# Side-chain swaps in a nanobody against a bacterial HD domain-containing protein

The target is a bacterial HD domain-containing protein.

Target sequence: MWSSLGKMIKNMSNQPLKKLVTDLYRRNKASLMKLPASLNMHYPYRSGYLEHILSMAKTGLRLAPHYNADSDLLLAGILLHGIGKVPELGDELVPDYSDEGHFIGHTVLGRDMVRESAAIIKDFPSDILSELEHMILCHEGAFESRFRSRPRTKEALLLQLLDNFDAKVAMFDRILREDSEEGDWTSRRNYFGTHLRKKPTDDDD

Starting nanobody, numbered sequentially along the chain: DVQLQASGGGSVQAGGSLRLSCVASQNIQGIILAGWYRQVPGSQRERVALIYRDITDYAGSVEGRFTISRDNAKNSIYLQMNNLKPEDSAVYYCRAFRLQLYWGQGTQVTVSS

Co-folded model of the target and the binder:
Amino acid sequence: MWSSLGKMIKNMSNQPLKKLVTDLYRRNKASLMKLPASLNMHYPYRSGYLEHILSMAKTGLRLAPHYNADSDLLLAGILLHGIGKVPELGDELVPDYSDEGHFIGHTVLGRDMVRESAAIIKDFPSDILSELEHMILCHEGAFESRFRSRPRTKEALLLQLLDNFDAKVAMFDRILREDSEEGDWTSRRNYFGTHLRKKPTDDDD
Amino acid sequence: DVQLQASGGGSVQAGGSLRLSCVASQNIQGIILAGWYRQVPGSQRERVALIYRDITDYAGSVEGRFTISRDNAKNSIYLQMNNLKPEDSAVYYCRAFRLQLYWGQGTQVTVSS
């Protein structure tokens, strides 16, 4: 996973974005390799964060040229949208969403990390910084948030939709994999609130 | 790599005070988020206090008795602990964040009845 992300970063043409992502990932490698994507839902296991990020990056690099979006900006947004989970979740002894996670949240912390890292990079373009900060602040797709920023750029919209898409498919697959019900349908006691269709049962049934 | 050096622990009687200090071993220009955590042997670390810019947050068990502060120019984080109780006895760890996360080595606090 780490080496695959490294190759994608090396292939970036936008040098300020490449440096920003490289610097933050290098500094936080140990933490990033341990993080879940969430504590209870999608990718809730060790290194699940990087698995989610890699899945999004593979899909995002195909989506960007198809929709005439900025591939480097979308990739940077994908790689950095959850970086604030490092300070949000703390070390490997992570409790159920700590008071720290509820206090500030990874979205605001991640925006702070990007802004502070960009400030160290000489002549970092302010328009690129603003677009990346926008992507981070509005990447969560819940319309129920009272303080959510709505995506106002194509790359911000793609990131938000891709994050939700990847998370939902991963949860679906996890429910199918973990289900203990016999037959062709899962228990309805799951995130989706309905019976999910399994693959055909083995001959042993 | 940068490490945080925690100090100021020790033994006190219930109702006493201690001030913990945590200083970065190298200059880390500014601290965005800082915290103090504590751990009793055999338990998970628990959050005691956080500071983000000028906003503070405390665990309910210490609110009104403990005060977190920081000095970004000195790369230092402080915890003033007043009206200490035996249940405050633990190893206290500091944590600081700017571009990456730093943890301090623990300092023991022992409060006798």

All structures and outcomes here are computed predictions, and binding has not been measured.

## L99N

The L99N swap in the binder's CDR3 lowers predicted affinity. L99 lies against target R27, E116 and S117, and its backbone hydrogen bonds to target N28. With asparagine, the prediction settles on no reliable binding mode. A polar amide is probably a poor substitute for leucine's nonpolar surface here. The starting design remains the running best.

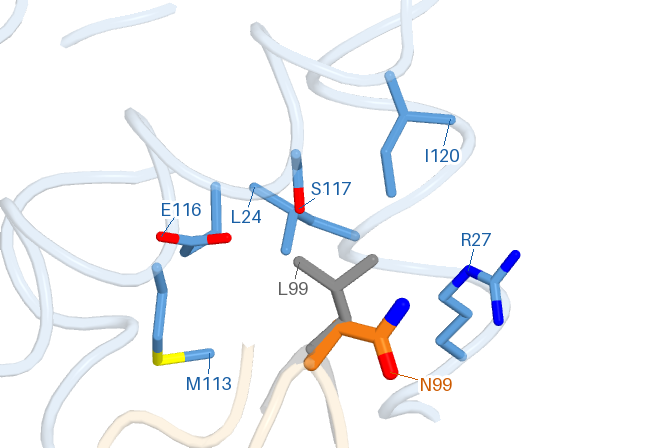
L99N near target R27, E116 and S117, with the old side chain in gray, the new one in orange and target residues in blue. Throughout, dashed lines are the polar contacts of just the one model drawn; the discussion ignores those that don't recur across predictions.

## Y52D

Y52D, in CDR2, gives a predicted loss and is dropped. The tyrosine touches target F103, I104, L109 and D112 and hydrogen bonds to D112, whereas the aspartate variant cannot be placed with confidence. Removing the ring and putting a negative charge near an acidic target residue could both contribute.

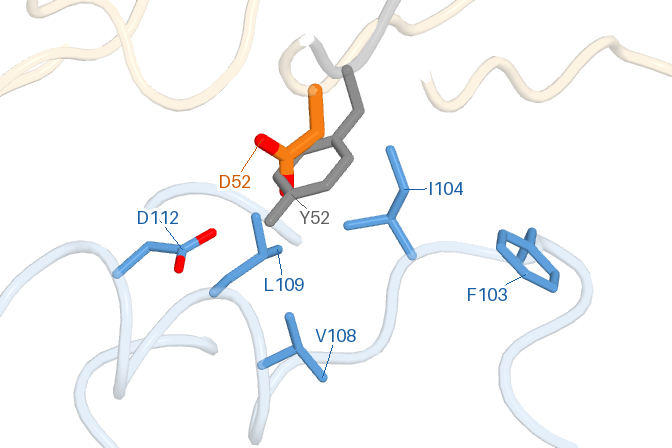
Y52D with target F103, I104, L109 and D112.

## I55L

Predicted affinity is essentially unchanged by I55L in CDR2. Either isomer rests against target F103, which suggests that the branching of this side chain matters little. New contacts elsewhere, from binder I32 to target M113 and binder F97 to target V86, bring no clear benefit. I55 stays.

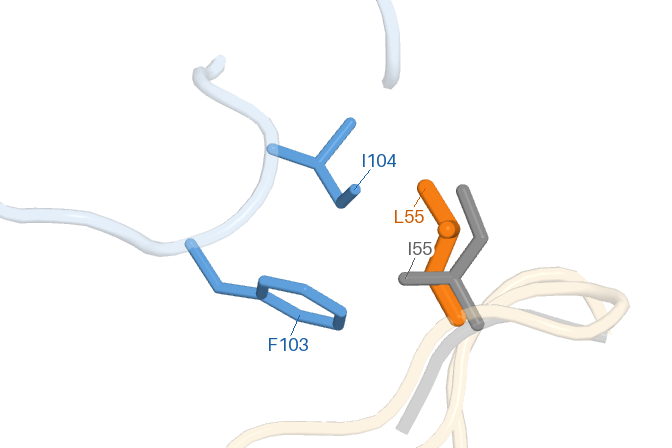
I55L beside target F103 and I104.

## G30R

With G30R in CDR1, predicted affinity rises. Glycine makes no steady contact, while arginine forms a salt bridge with E116 on a target helix. That added charge pair is the likely source of the gain. Elsewhere, binder I32 and F97 pick up target M113 and V86, and the salt bridge from binder R47 to target D99 disappears. This variant becomes the running best.

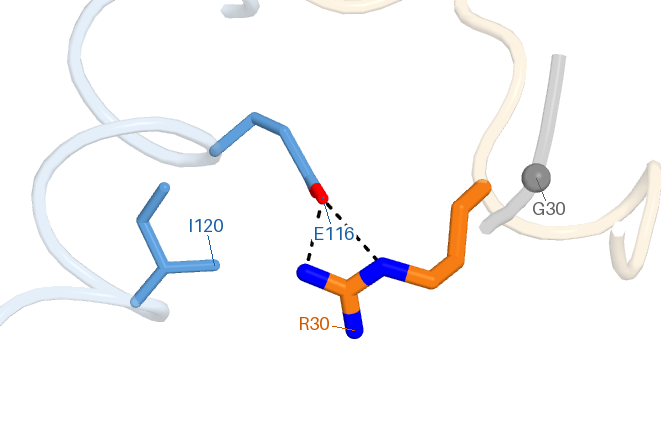
G30R with target E116 and I120.

## R98Y

The CDR3 swap R98Y leaves predicted affinity about level. Tyrosine lies against target E116, giving up the salt bridge that arginine makes with it. That bridge appears dispensable, perhaps because binder R30 also pairs with E116. The swap is not kept.

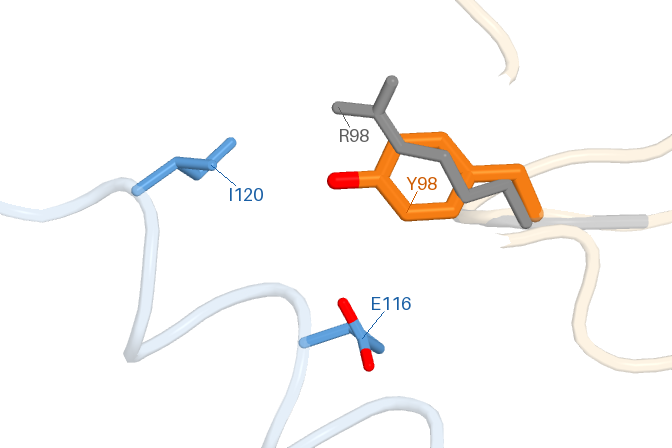
R98Y near target E116 and I120.

## F97L

The modelled interface improves with F97L in CDR3. Phenylalanine touches target V86, P87 and M113; leucine keeps P87 and M113 and exchanges V86 for L109. A smaller, more flexible side chain may fit better among these nonpolar residues. Binder L101 also gains contact with target P87, while binder L33 loses it. The running best now carries G30R/F97L.

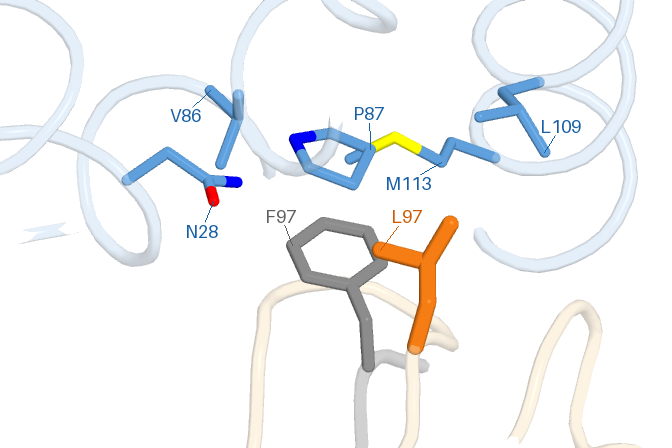
F97L among target V86, P87, L109 and M113.

## L33Y/L50A

Predicted affinity falls for L33Y/L50A, which alters CDR1 and CDR2 together. At binder position 33, tyrosine keeps target E100 and F103 but touches I104 in place of L109. At position 50, alanine keeps target F103 and loses E100. A salt bridge also forms between binder R53 and target D112. Poorer nonpolar packing may explain the loss, but neither swap can be blamed individually, and both are discarded.

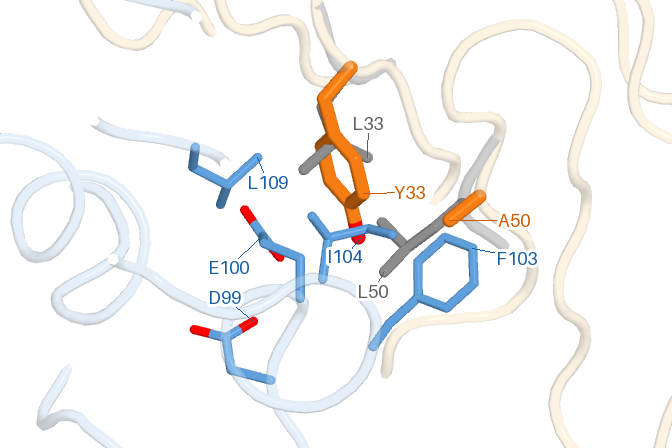
L33Y/L50A with target E100, F103, I104 and L109.

## R53K

R53K in CDR2 makes no appreciable difference to predicted affinity. In the running best, the arginine sits close to the like charge of target R111, and lysine has no steady target contact. Any repulsion that the swap relieves is evidently small, so R53 is retained.

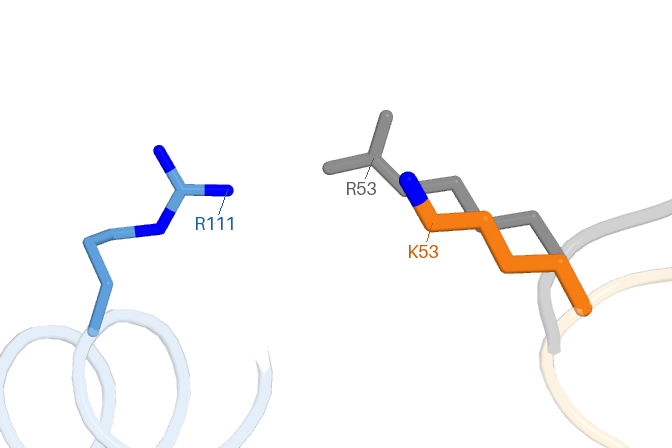
R53K near target R111.

## I28L

Predicted affinity holds steady with I28L. Neither side chain at this CDR1 position makes lasting contact with the target, so a conservative swap probably has little to act on. The running best is unchanged.

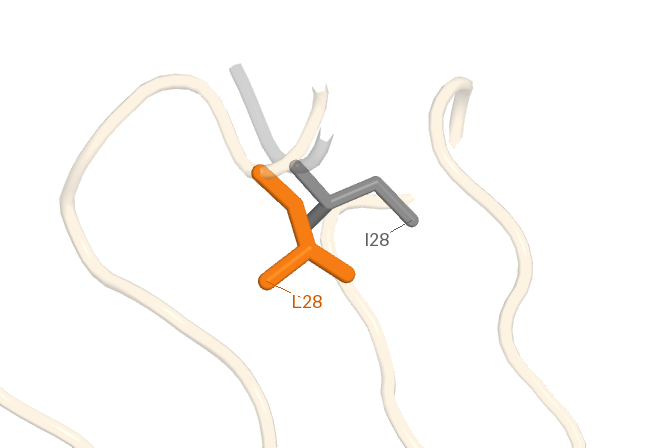
I28L, with no target residue close enough to be drawn.

## Y52H/Q100Y

Combining Y52H in CDR2 with Q100Y in CDR3 produces a large predicted loss. Histidine keeps only target I104, giving up tyrosine's contacts with F103 and L109 and its hydrogen bond to D112. Binder position 100 touches target R27 both before and after. Binder R95 also loses its hydrogen bond to the backbone of target P87. The shorter histidine seems unable to span the tyrosine's site, but this variant does not separate the effects of the swaps. Neither is kept.

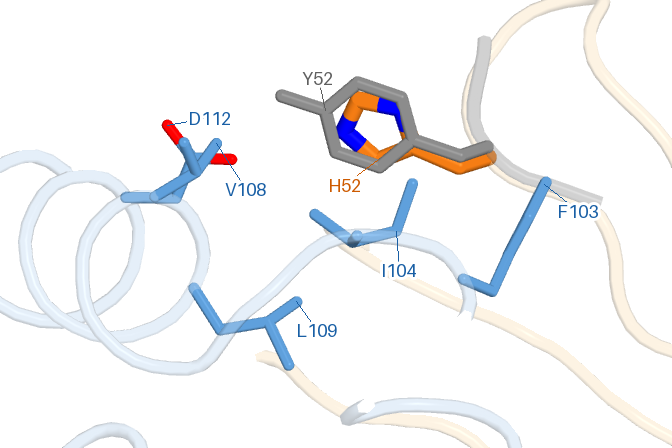
The Y52H swap with target F103, I104, L109 and D112.

## L99S

Predicted affinity is lower with L99S, and leucine stays. Serine preserves the backbone hydrogen bond to target N28 but loses the side-chain contacts with target R27, E116 and S117. Together with L99N, this suggests that the CDR3 position needs nonpolar bulk and that the backbone bond alone is not enough.

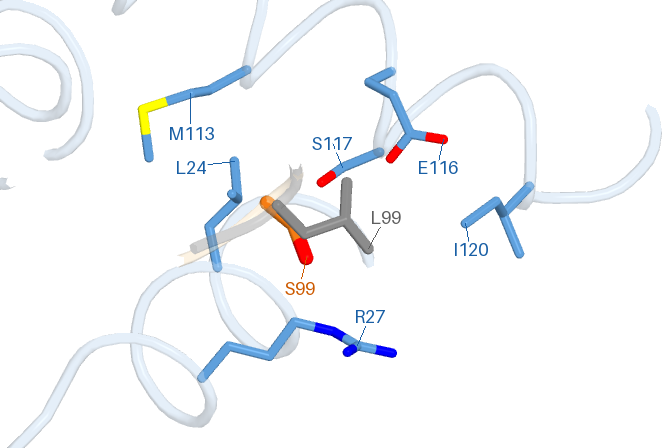
L99S near target R27, E116 and S117.

## Q100Y

On its own, Q100Y decreases predicted affinity sharply. Tyrosine still meets target R27, as glutamine does, but the binder shifts on the target. Binder L33 and Y52 both lose target F103, while binder R30 lies more closely against target E116. The ring may be hard to accommodate without moving the whole binder. Because this swap is enough for a large loss, the result for Y52H/Q100Y cannot be assigned to histidine. Q100 is retained.

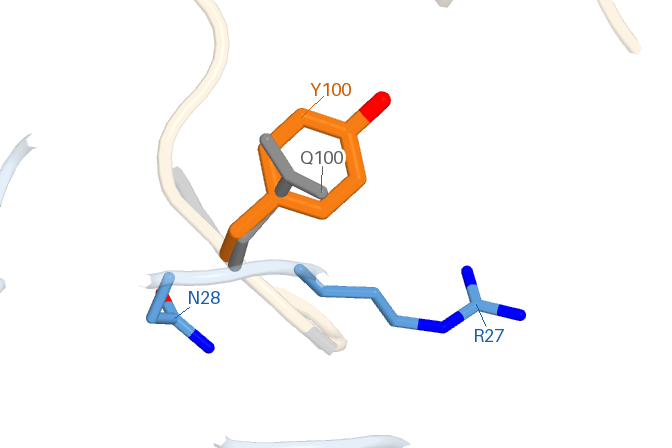
Q100Y beside target R27 and N28.

## R98L

R98L has no clear effect on predicted affinity and is not adopted. Leucine gives up the packing and salt bridge with target E116 and only grazes target M113. Elsewhere, binder I28 reaches target I120, binder R53 pairs with target D112, and binder Q100 hydrogen bonds to the backbone of target R27, while binder Y52 loses target F103. These changes may offset one another, but as with R98Y, the charge at position 98 looks optional.

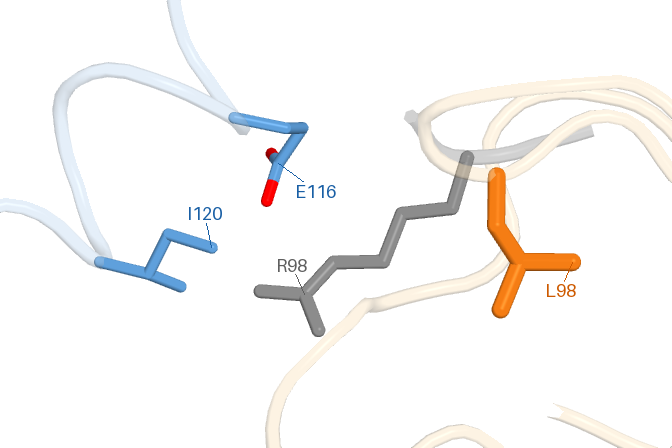
R98L near target E116 and I120.

## L50F/L99F

The paired swaps L50F/L99F leave predicted affinity roughly where it was. In CDR3, F99 keeps all of leucine's contacts and adds target I120, consistent with a preference for nonpolar bulk. In CDR2, F50 loses target F103 and only brushes target E100. Binder L33 and Y52 also lose F103, L33 loses target L109, and binder R53 gains a salt bridge with target D112. A benefit at one site could be masking a cost at the other. Neither swap is carried forward.

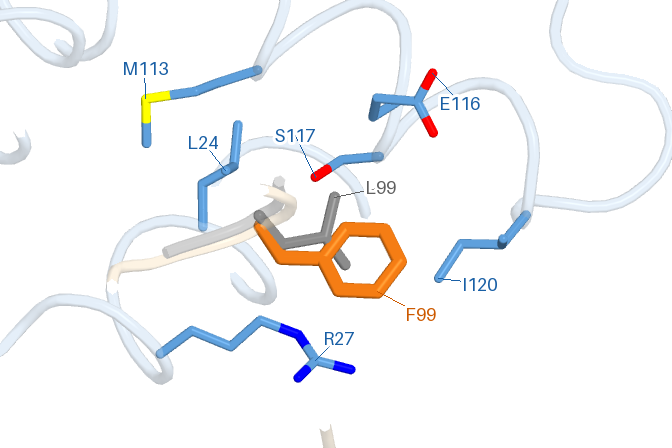
The L99F swap with target R27, E116, S117 and I120.

## L50K/L101V

Predicted affinity increases with L50K/L101V. In CDR2, lysine keeps leucine's contact with target F103 but not with E100. In CDR3, valine keeps target P87 and loses V86, while nearby binder L99 extends to target I120. Lysine's positive charge may suit the acidic target loop around F103, although no salt bridge appears. The contacts do not clearly explain the gain, and neither swap can be credited alone. Both join G30R/F97L in the running best.

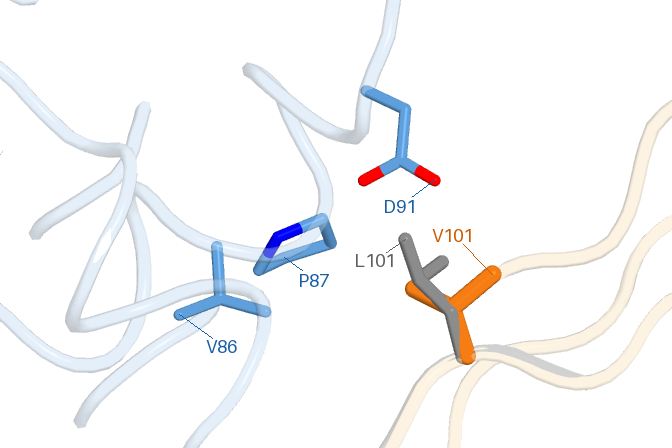
The L101V swap with target V86, P87 and D91.

## R95V

The modelled interface deteriorates with R95V in CDR3. Arginine lies against target P87 and hydrogen bonds to its backbone, whereas valine makes no steady contact. Valine is short and has no side-chain donor, so it probably cannot hold this target loop. R95 stays.

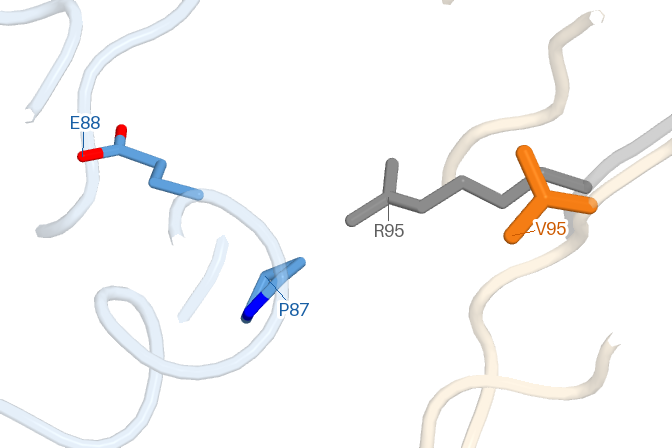
R95V near target P87 and E88.

## D57G

D57G in CDR2 yields neither a predicted gain nor a loss. Aspartate touches target F103, while glycine makes only glancing contact with target D96, S98 and G101. Binder L33, K50 and Y52 lose F103 as well. Meanwhile, binder K50 forms a salt bridge with target D96, and binder R47 pairs with target D91 and hydrogen bonds to the backbone of target V94. The new polar contacts seem to balance the lost packing. The running best keeps D57.

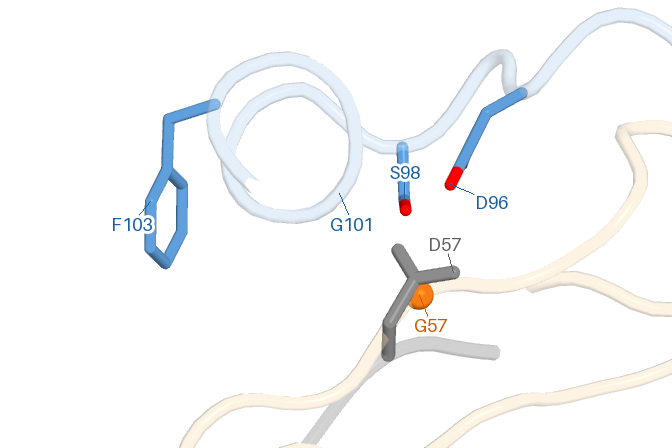
D57G with target D96, S98, G101 and F103.

## L97Y

Predicted affinity is much lower with L97Y, so leucine is retained. Tyrosine keeps target P87 and M113 and adds a hydrogen bond to target N28, but it loses target L109. Binder R95 and V101 no longer lie against P87, and binder I32 loses target E116. New contacts from binder L33 to P87 and binder I55 to target I104 do not compensate. Since leucine also outperforms phenylalanine here, an aromatic ring probably crowds this CDR3 site and displaces its neighbors.

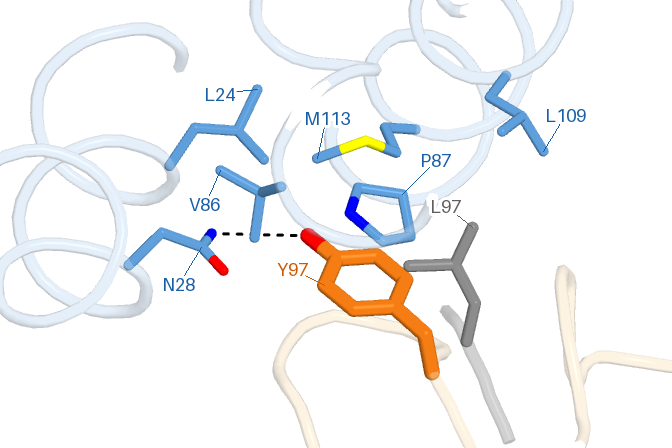
L97Y among target N28, P87, L109 and M113.

## The best design

The best design carries G30R/L50K/F97L/L101V. Its predicted affinity is much higher than that of the starting nanobody, and its interface is modelled with confidence.

Final sequence: DVQLQASGGGSVQAGGSLRLSCVASQNIQRIILAGWYRQVPGSQRERVAKIYRDITDYAGSVEGRFTISRDNAKNSIYLQMNNLKPEDSAVYYCRALRLQVYWGQGTQVTVSS

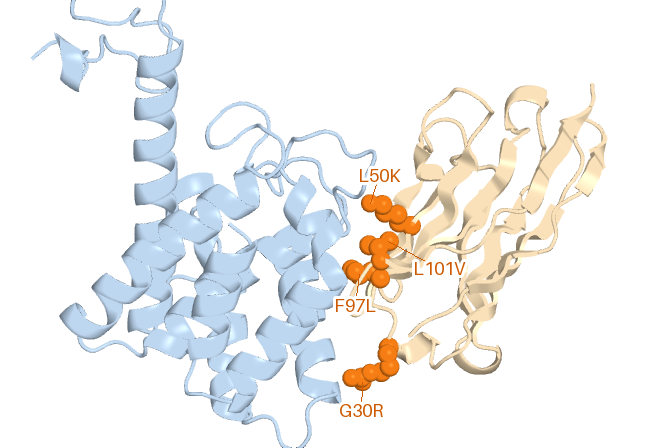
The whole final complex, with the target in pale blue, the binder in pale orange and the side chains that differ from the start as orange spheres.

## What the target wants from a binder

The predictions favor nonpolar CDR3 side chains sized to their sites. Binder position 97 does best with leucine, which fits among target P87, L109 and M113. Position 99 appears to need hydrophobic bulk against target R27, E116, S117 and I120. Leucine serves there, and phenylalanine is tolerated at least alongside L50F.

The favored polar contacts come from side chains with long reach. Binder R30 pairs with target E116, R95 hydrogen bonds to the backbone of target P87, and Q100 meets target R27. Binder Y52 combines a hydrogen bond to target D112 with a ring that covers F103, I104 and L109, supported by binder I32 and L33 on the same face. K50 and V101 are favored as a pair. Binder positions 28, 53, 55, 57 and 98 tolerate the swaps tried, with no predicted gain.

The predictions argue against aromatic rings at binder position 97, tyrosine at 100, small polar residues at 99, aspartate at 52, valine at 95 and the L33Y/L50A combination. They also favor preserving the surrounding fit over adding a hydrogen bond at its expense.